# Mutational analysis of a minibinder against 1,4-dihydroxy-2-naphthoyl-CoA hydrolase

A phenylalanine projecting from a helix, attended by tyrosines of the binder, was the most distinctive residue of the site on 1,4-dihydroxy-2-naphthoyl-CoA hydrolase from Planctomycetia. All structures and binding effects described here were inferred by computation, and none was observed experimentally.

Target sequence: MNKPDVFSVQRRVEFCETDAAGIVHFAAFFPWMESAEHALLRSLGISVLPRHRDDTKPLTWPRVSAQCDYLSAARFEDELTVDVSVRNIGRSSVTYRFTFRCGDRMLARGQVVSVCCELADHGKLTKAPIPDSIRDALSRFLDAPESPQDSPDQPSV

Starting minibinder, 64 residues: SVEFIDAEVRSHRLSDGKLYRYVRVIFKDKNGESRFRFNYIEPDSKLSDEEHIRKAKAQVEKDN

Predicted starting complex, target first:
């Protein structure tokens, strides 16, 4: 059985996210992707906020890139489904893919790369390997491409 | 290959109070369809606008 789990969140387009004609500002997709990534992590019990003291070296997930292809207009009051999948899990990086739908109509496709970092007491971030428990949890959503896009290189290759 | 129509850095302040900077790339894909790509620019980036544009176009070419 190799079917990846499906993670989805719902959101309604609010007026403050649109221009005067009721069309979503392109920039809105960036916080939407961030929110969806965090919702997935939260659903897996993975801490997003470095408030923690549950260990001497808490993890955080800085975003190192984000991009989005805009395919069709989203409008005020549209009910969006945001599907989140994992494209690739590297040694320290995770590539997330996002599909924004209104019903069956595809509005946008996005991608975010986040990196696993240890957060030191003084706020310094150092890249760290993804712990096995987190890798296993994220792997349930892994939906790797069948074709020519290469995975990000791992540092030890 | 893709045909680039336009690429420029833009910004917009959303209702959360944050200024979002990004490259907007307008291109025709290999099928001739007009497409829009938005590449986010981190607030602490030290790259010039031209460097960001170059990166965004390269990513479009890689993905298409």

That phenylalanine, F30, formed a largely nonpolar patch with target F26, A27, A28 and P31, which binder L14, Y20, Y22, F38 and Y40 covered. Beside it, the binder's third strand paired with a target strand, with backbone hydrogen bonds joining binder F36, F38 and Y40 to target Y70, C68 and A66, respectively. Each variant was compared with its parent, the best design up to that point.

## 1. R35M and Y40E

Both mutations fell on the binder's third strand, where R35 grazed target L71 and Y40 lay against target F30, R63 and A66, hydrogen-bonding to R63. The pair was predicted to be deleterious and was not kept. M35 packed against L71, while E40 retained F30 and the backbone bond and formed a salt bridge with R63. A carboxylate may have been a poor cover for F30, although the two mutations could not be separated.

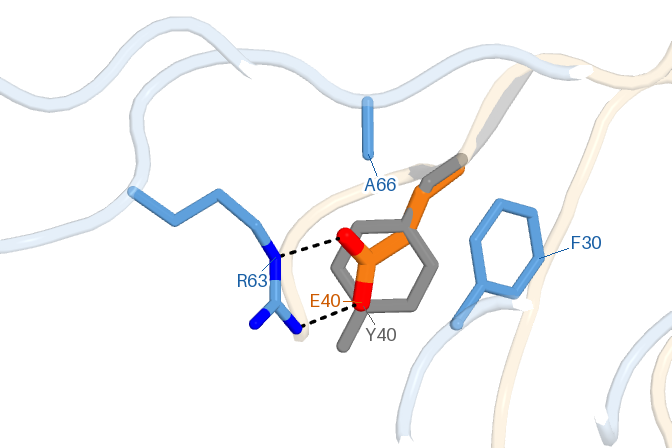
Y40E beside target F30, R63 and A66, with the old side chain in gray, the new one in orange and target residues in blue. The close-ups each come from a single predicted structure, whose polar contacts are dashed; the text follows the consensus of the predictions, so the two can differ.

## 2. E42Q

E42, in the binder loop after the third strand, formed a salt bridge with target R63. Replacing it with glutamine was predicted to be beneficial, and this variant became the parent. Q42 hydrogen-bonded to the backbone of R63 instead, and binder Y20 lost contact with target A27. A neutral amide is cheaper to desolvate than a carboxylate and can also donate hydrogen bonds, which may have outweighed the lost ion pair.

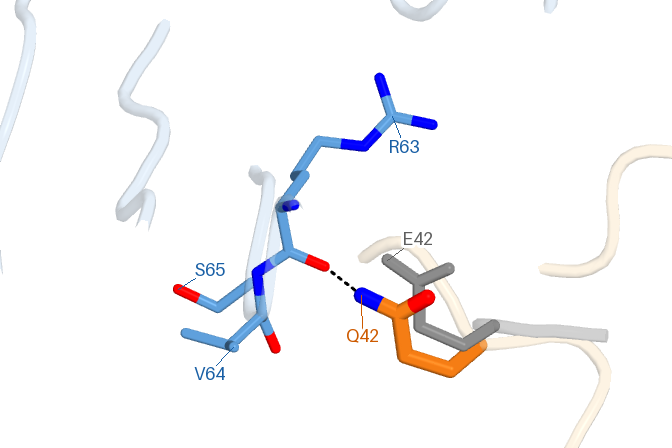
E42Q with target R63, V64 and S65.

## 3. R37Y

In the middle of the pairing strand, binder R37 rested on target Q67 and D69 and made a salt bridge with D69. Tyrosine here was predicted to be strongly deleterious, and the parent stood. No reliable binding arrangement emerged, so new contacts could not be assigned. The loss of the positive charge facing D69 was a plausible cause.

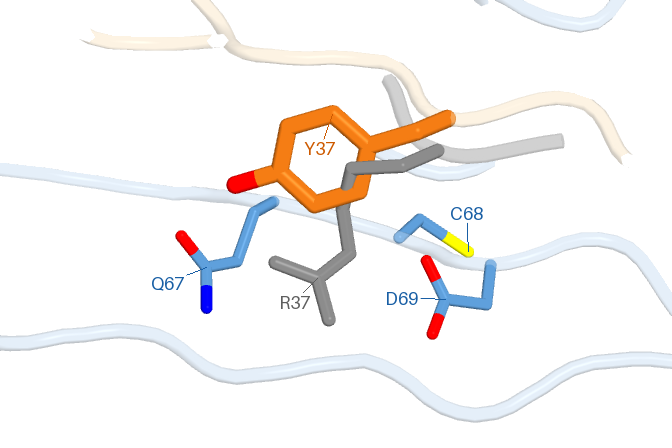
R37Y with target Q67, C68 and D69.

## 4. Y40H

In the parent, binder Y40 touched target F30 and A66 and bonded to the A66 backbone. The change to histidine was predicted to be neutral and was not adopted. H40 reproduced these interactions, and binder Y20 regained target A27. A smaller ring apparently sufficed, with little need for the tyrosine hydroxyl.

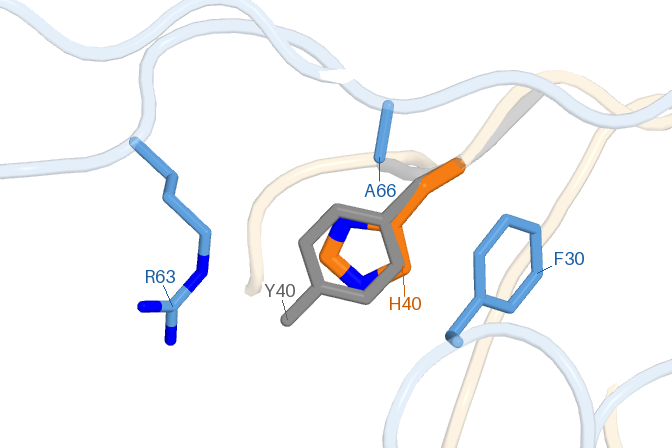
Y40H with target F30, R63 and A66.

## 5. F38I

Binder F38 reached from the third strand to target F26, F30 and Y70, while its backbone paired with target C68. A beneficial effect was predicted for isoleucine, which was carried forward alongside Q42. I38 kept F26, F30 and the backbone bond, and packed against C68 in place of Y70. Binder R24 and F36 also gained contact with target F26, as did binder R35 with target L71. A compact, β-branched residue probably suited the strand and let its neighbours settle around the target's rings.

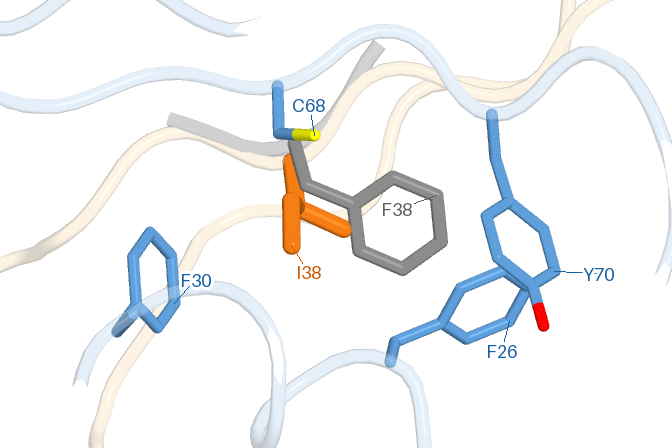
F38I among target F26, F30, C68 and Y70.

## 6. Y20K and R35Y

Y20, on the binder's second strand, covered target F30 and P31, and R35, on the third, leaned on target L71. Together the mutations were predicted to be highly deleterious, and both were discarded. K20 found no stable partner. Y35 touched target D69, L71 and R109, and both it and binder N64 hydrogen-bonded to R109. However, binder H12 lost its hydrogen bond to target H25, and binder L14 left target A27 and A28. Uncovering the helical patch may have cost more than the peripheral bonds returned, though neither mutation was tested alone.

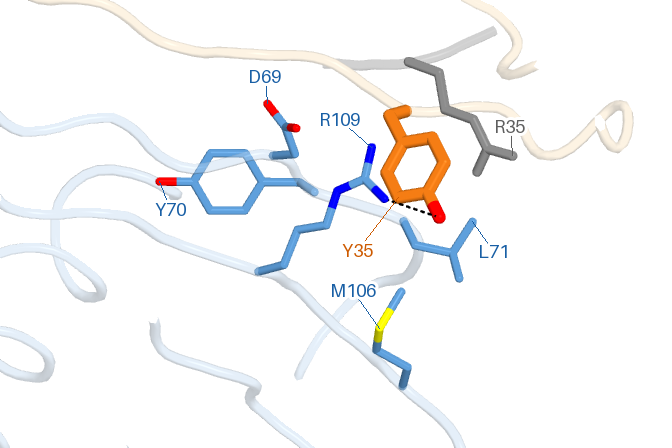
R35Y with target D69, Y70, L71, M106 and R109.

## 7. F36I and N39F

Within the pairing strand, binder F36 packed against target F26 and Y70, whereas N39 only brushed target F30, A66 and Q67. This variant was also predicted to be strongly deleterious, leaving the parent unchanged. I36 preserved the partners of F36, including the backbone bond to Y70, and F39 lay against Q67. Binder R35 lost target L71, and binder D63 lost its hydrogen bond to Q67. Either the missing ring at 36 or crowding by the new one at 39 could have been responsible.

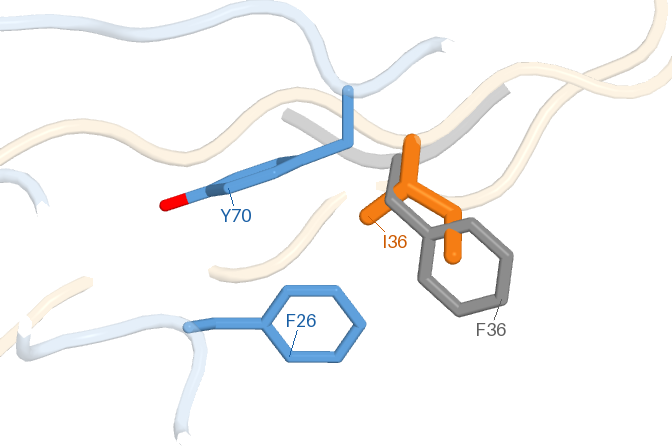
F36I with target F26 and Y70.

## 8. F36M

Here the binder's F36, in contact with target F26 and Y70, was mutated alone. The prediction for methionine was markedly deleterious, so phenylalanine stayed. M36 reached the same residues and kept the backbone bond. Binder Q42 gained target V64, but binder H12 detached from target H25 and binder L14 from target A28. As with isoleucine, hydrophobicity seemed insufficient: a flat, rigid ring may have been needed against the target's aromatics to seat the whole binder.

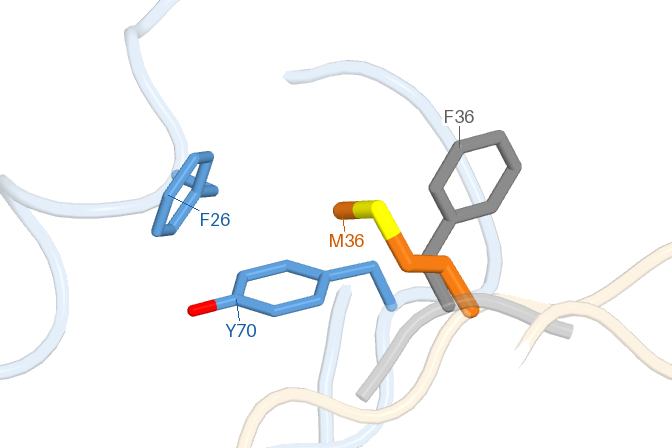
F36M with target F26 and Y70.

## 9. R37E

This mutation reversed the charge of binder R37, the salt-bridge partner of target D69. It was predicted to be severely deleterious and was rejected. The complex could not be modelled with confidence. Glutamate would be expected to repel D69, but the similar result with uncharged tyrosine suggested that losing arginine was itself damaging.

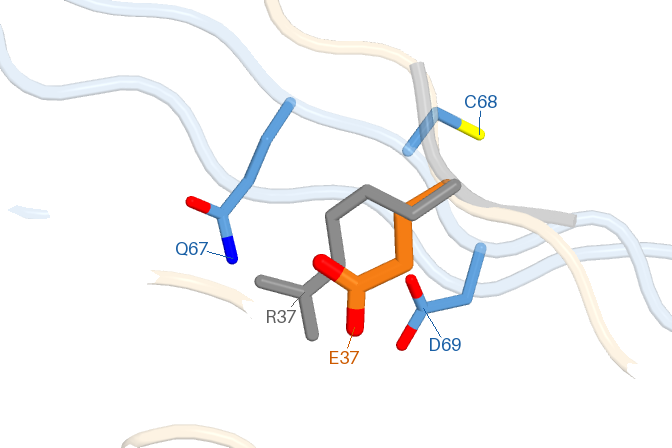
R37E, with the variant laid onto the parent's pose, beside target Q67, C68 and D69.

## 10. D63Y

D63, near the end of the binder's helix, hydrogen-bonded to target Q67. Tyrosine was predicted to be deleterious, and aspartate was retained. The binder shifted, leaving Y63 only in faint contact with target R97 and P152. Binder H12 moved from target H25 to F26 and binder L14 lost target A27, while binder N39 and Q42 gained target Q67 and V64, respectively. The small polar residue had probably helped to hold the binder's orientation.

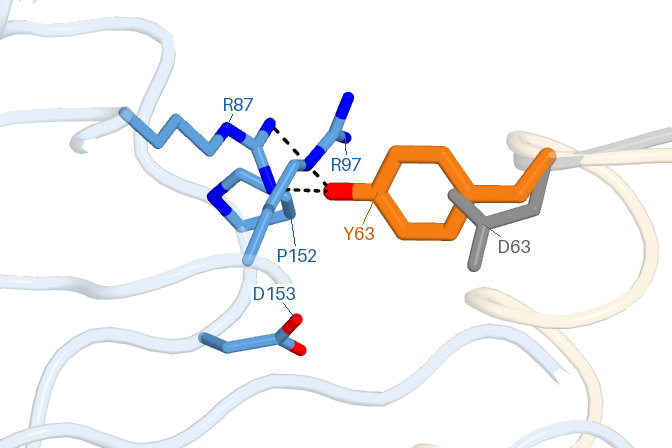
D63Y, with the old binder laid onto the new pose, beside target R87, R97, P152 and D153.

## 11. R35A and I38V

Two side chains on the binder's third strand were shortened: R35, which lay on target L71, and I38, which contacted target F26, F30 and C68. A large deleterious effect was predicted, and the variant was set aside. A35 no longer reached L71 and scarcely met target Y70. V38 kept the contacts of isoleucine and added Y70, while binder Y20 recovered target A27. The contacts thus cast more suspicion on R35A, without establishing it as the cause.

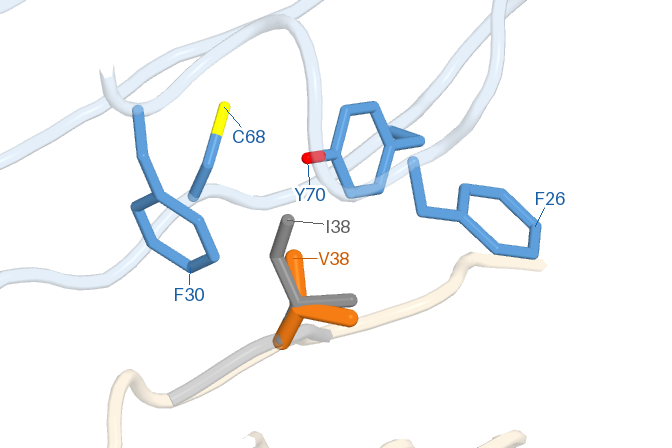
I38V among target F26, F30, C68 and Y70.

## 12. Y40W and Q59R

Binder Y40 packed against target F30 and A66, and Q59, in the binder's helix, skimmed target Q67. The combination was predicted to be beneficial, and both mutations entered the parent. W40 kept the backbone bond and spread across target F30, R63, V64, S65 and A66, and binder Q42 came to rest on V64. R59 only grazed target Q67 and Q111. The broad indole, spanning helix and strand, was the likelier source of the gain, although it was not tested in isolation.

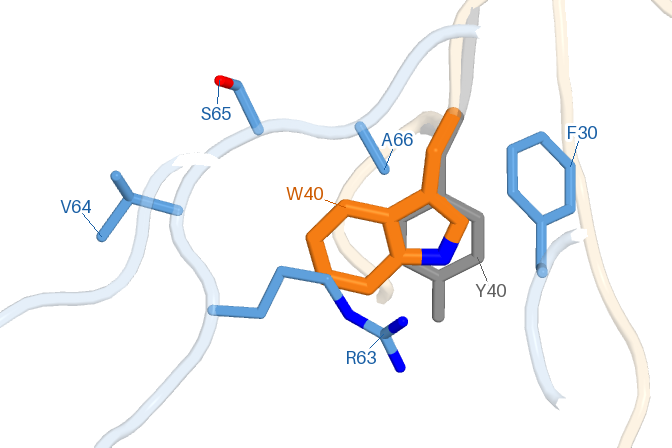
Y40W with target F30, R63, V64, S65 and A66.

## 13. R59N

The newly introduced R59 of the binder had only marginal contact with target Q67 and Q111. Asparagine was predicted to be neutral, so arginine remained. N59 hydrogen-bonded to Q67 without evident advantage. This tolerance supported the inference that W40 accounted for the preceding gain.

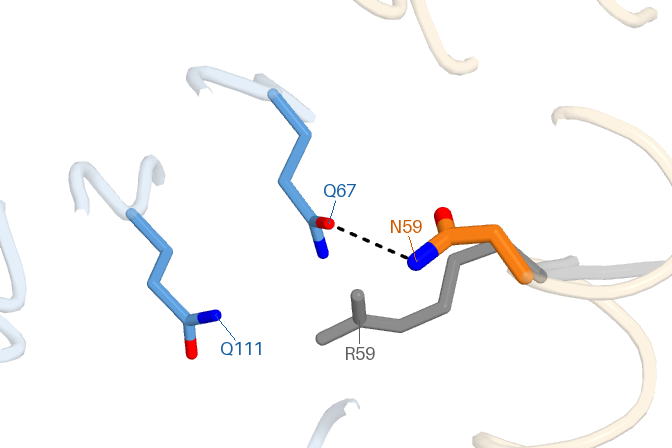
R59N with target Q67 and Q111.

## 14. K62A

K62, in the binder's helix, had no persistent contact with the target. Truncation to alanine was predicted to be neutral and was not taken up. A62 likewise had no partner, as expected for a position outside the interface.

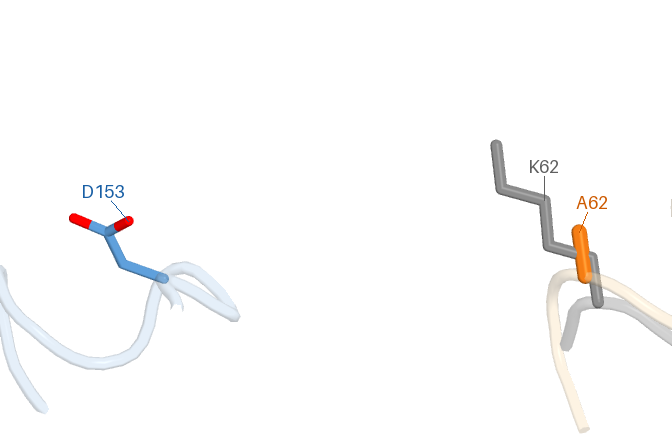
K62A with target D153.

## 15. K18R and K62W

K18, on the binder's second strand, just reached target E34, while K62 stood clear of the target. In combination these mutations were predicted to be neutral, and the parent was kept. R18 formed a salt bridge with E34, W62 packed on target S151 and P152, and binder R59 paired with target D153. Exposed ion pairs and contacts with a probably flexible C-terminal tail may have been worth little.

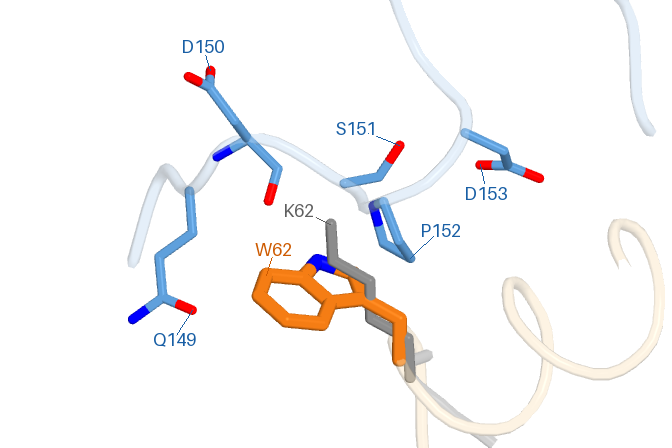
K62W with target Q149, D150, S151, P152 and D153.

## 16. I38V

Binder I38, by now touching target F26, F30, C68 and Y70, was shortened with no accompanying mutation. The predicted effect was neutral, and isoleucine stayed. V38 maintained the same packing and the backbone bond to C68, so either β-branched residue appeared adequate. This pointed to R35A as the main liability in variant 11, with the caveat that the parents differed.

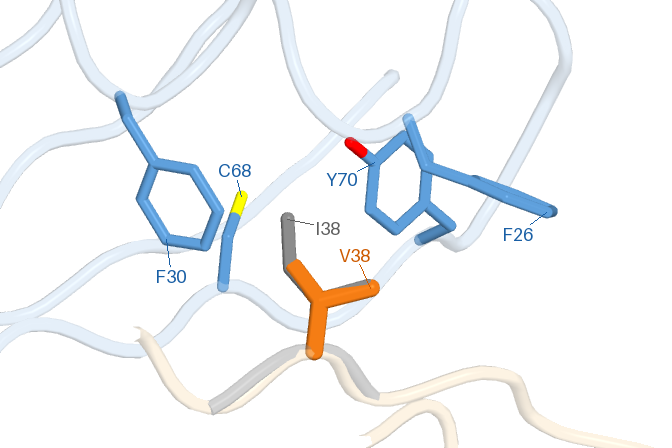
I38V with target F26, F30, C68 and Y70.

## The best design and the preferences of the target

Variant 12 was the best design overall, carrying F38I, Y40W, E42Q and Q59R. Its interface was modelled with confidence, and it was predicted to be far better than the starting binder.

Final sequence: SVEFIDAEVRSHRLSDGKLYRYVRVIFKDKNGESRFRINWIQPDSKLSDEEHIRKAKARVEKDN

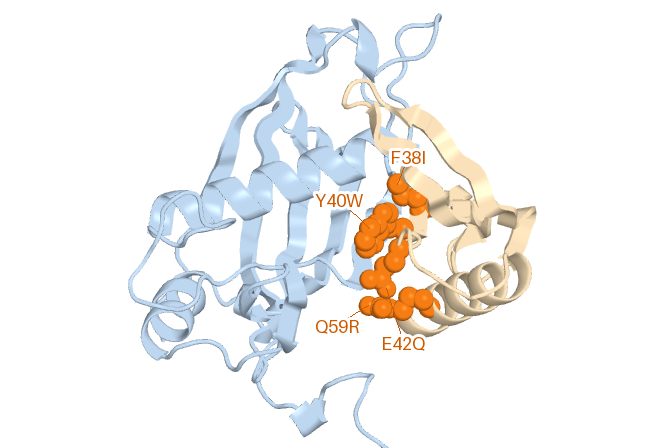
The final complex, with the target in pale blue, the binder in pale orange and side chains that differ from the start as orange spheres.

The predictions favored a binder strand paired with target A66, C68 and Y70, with distinct side chains along it. Binder position 36 preferred phenylalanine against target F26 and Y70, 37 arginine opposite target D69, and 38 isoleucine or valine against target F26 and F30. Position 40 accommodated a ring, probably best tryptophan, and 42 preferred neutral glutamine to glutamate near target R63.

Around this strand, the favored designs kept binder L14, Y20 and Y22 over the helical patch, H12 on target H25, R35 on target L71 and D63 bonded to target Q67, although the evidence for all but D63 was indirect. Binder positions 59 and 62 were permissive. The predictions argued against removing the ring at 36 or the positive charge at 37, placing a bulky ring at 63, or trading coverage of the nonpolar patch for polar contacts at the rim.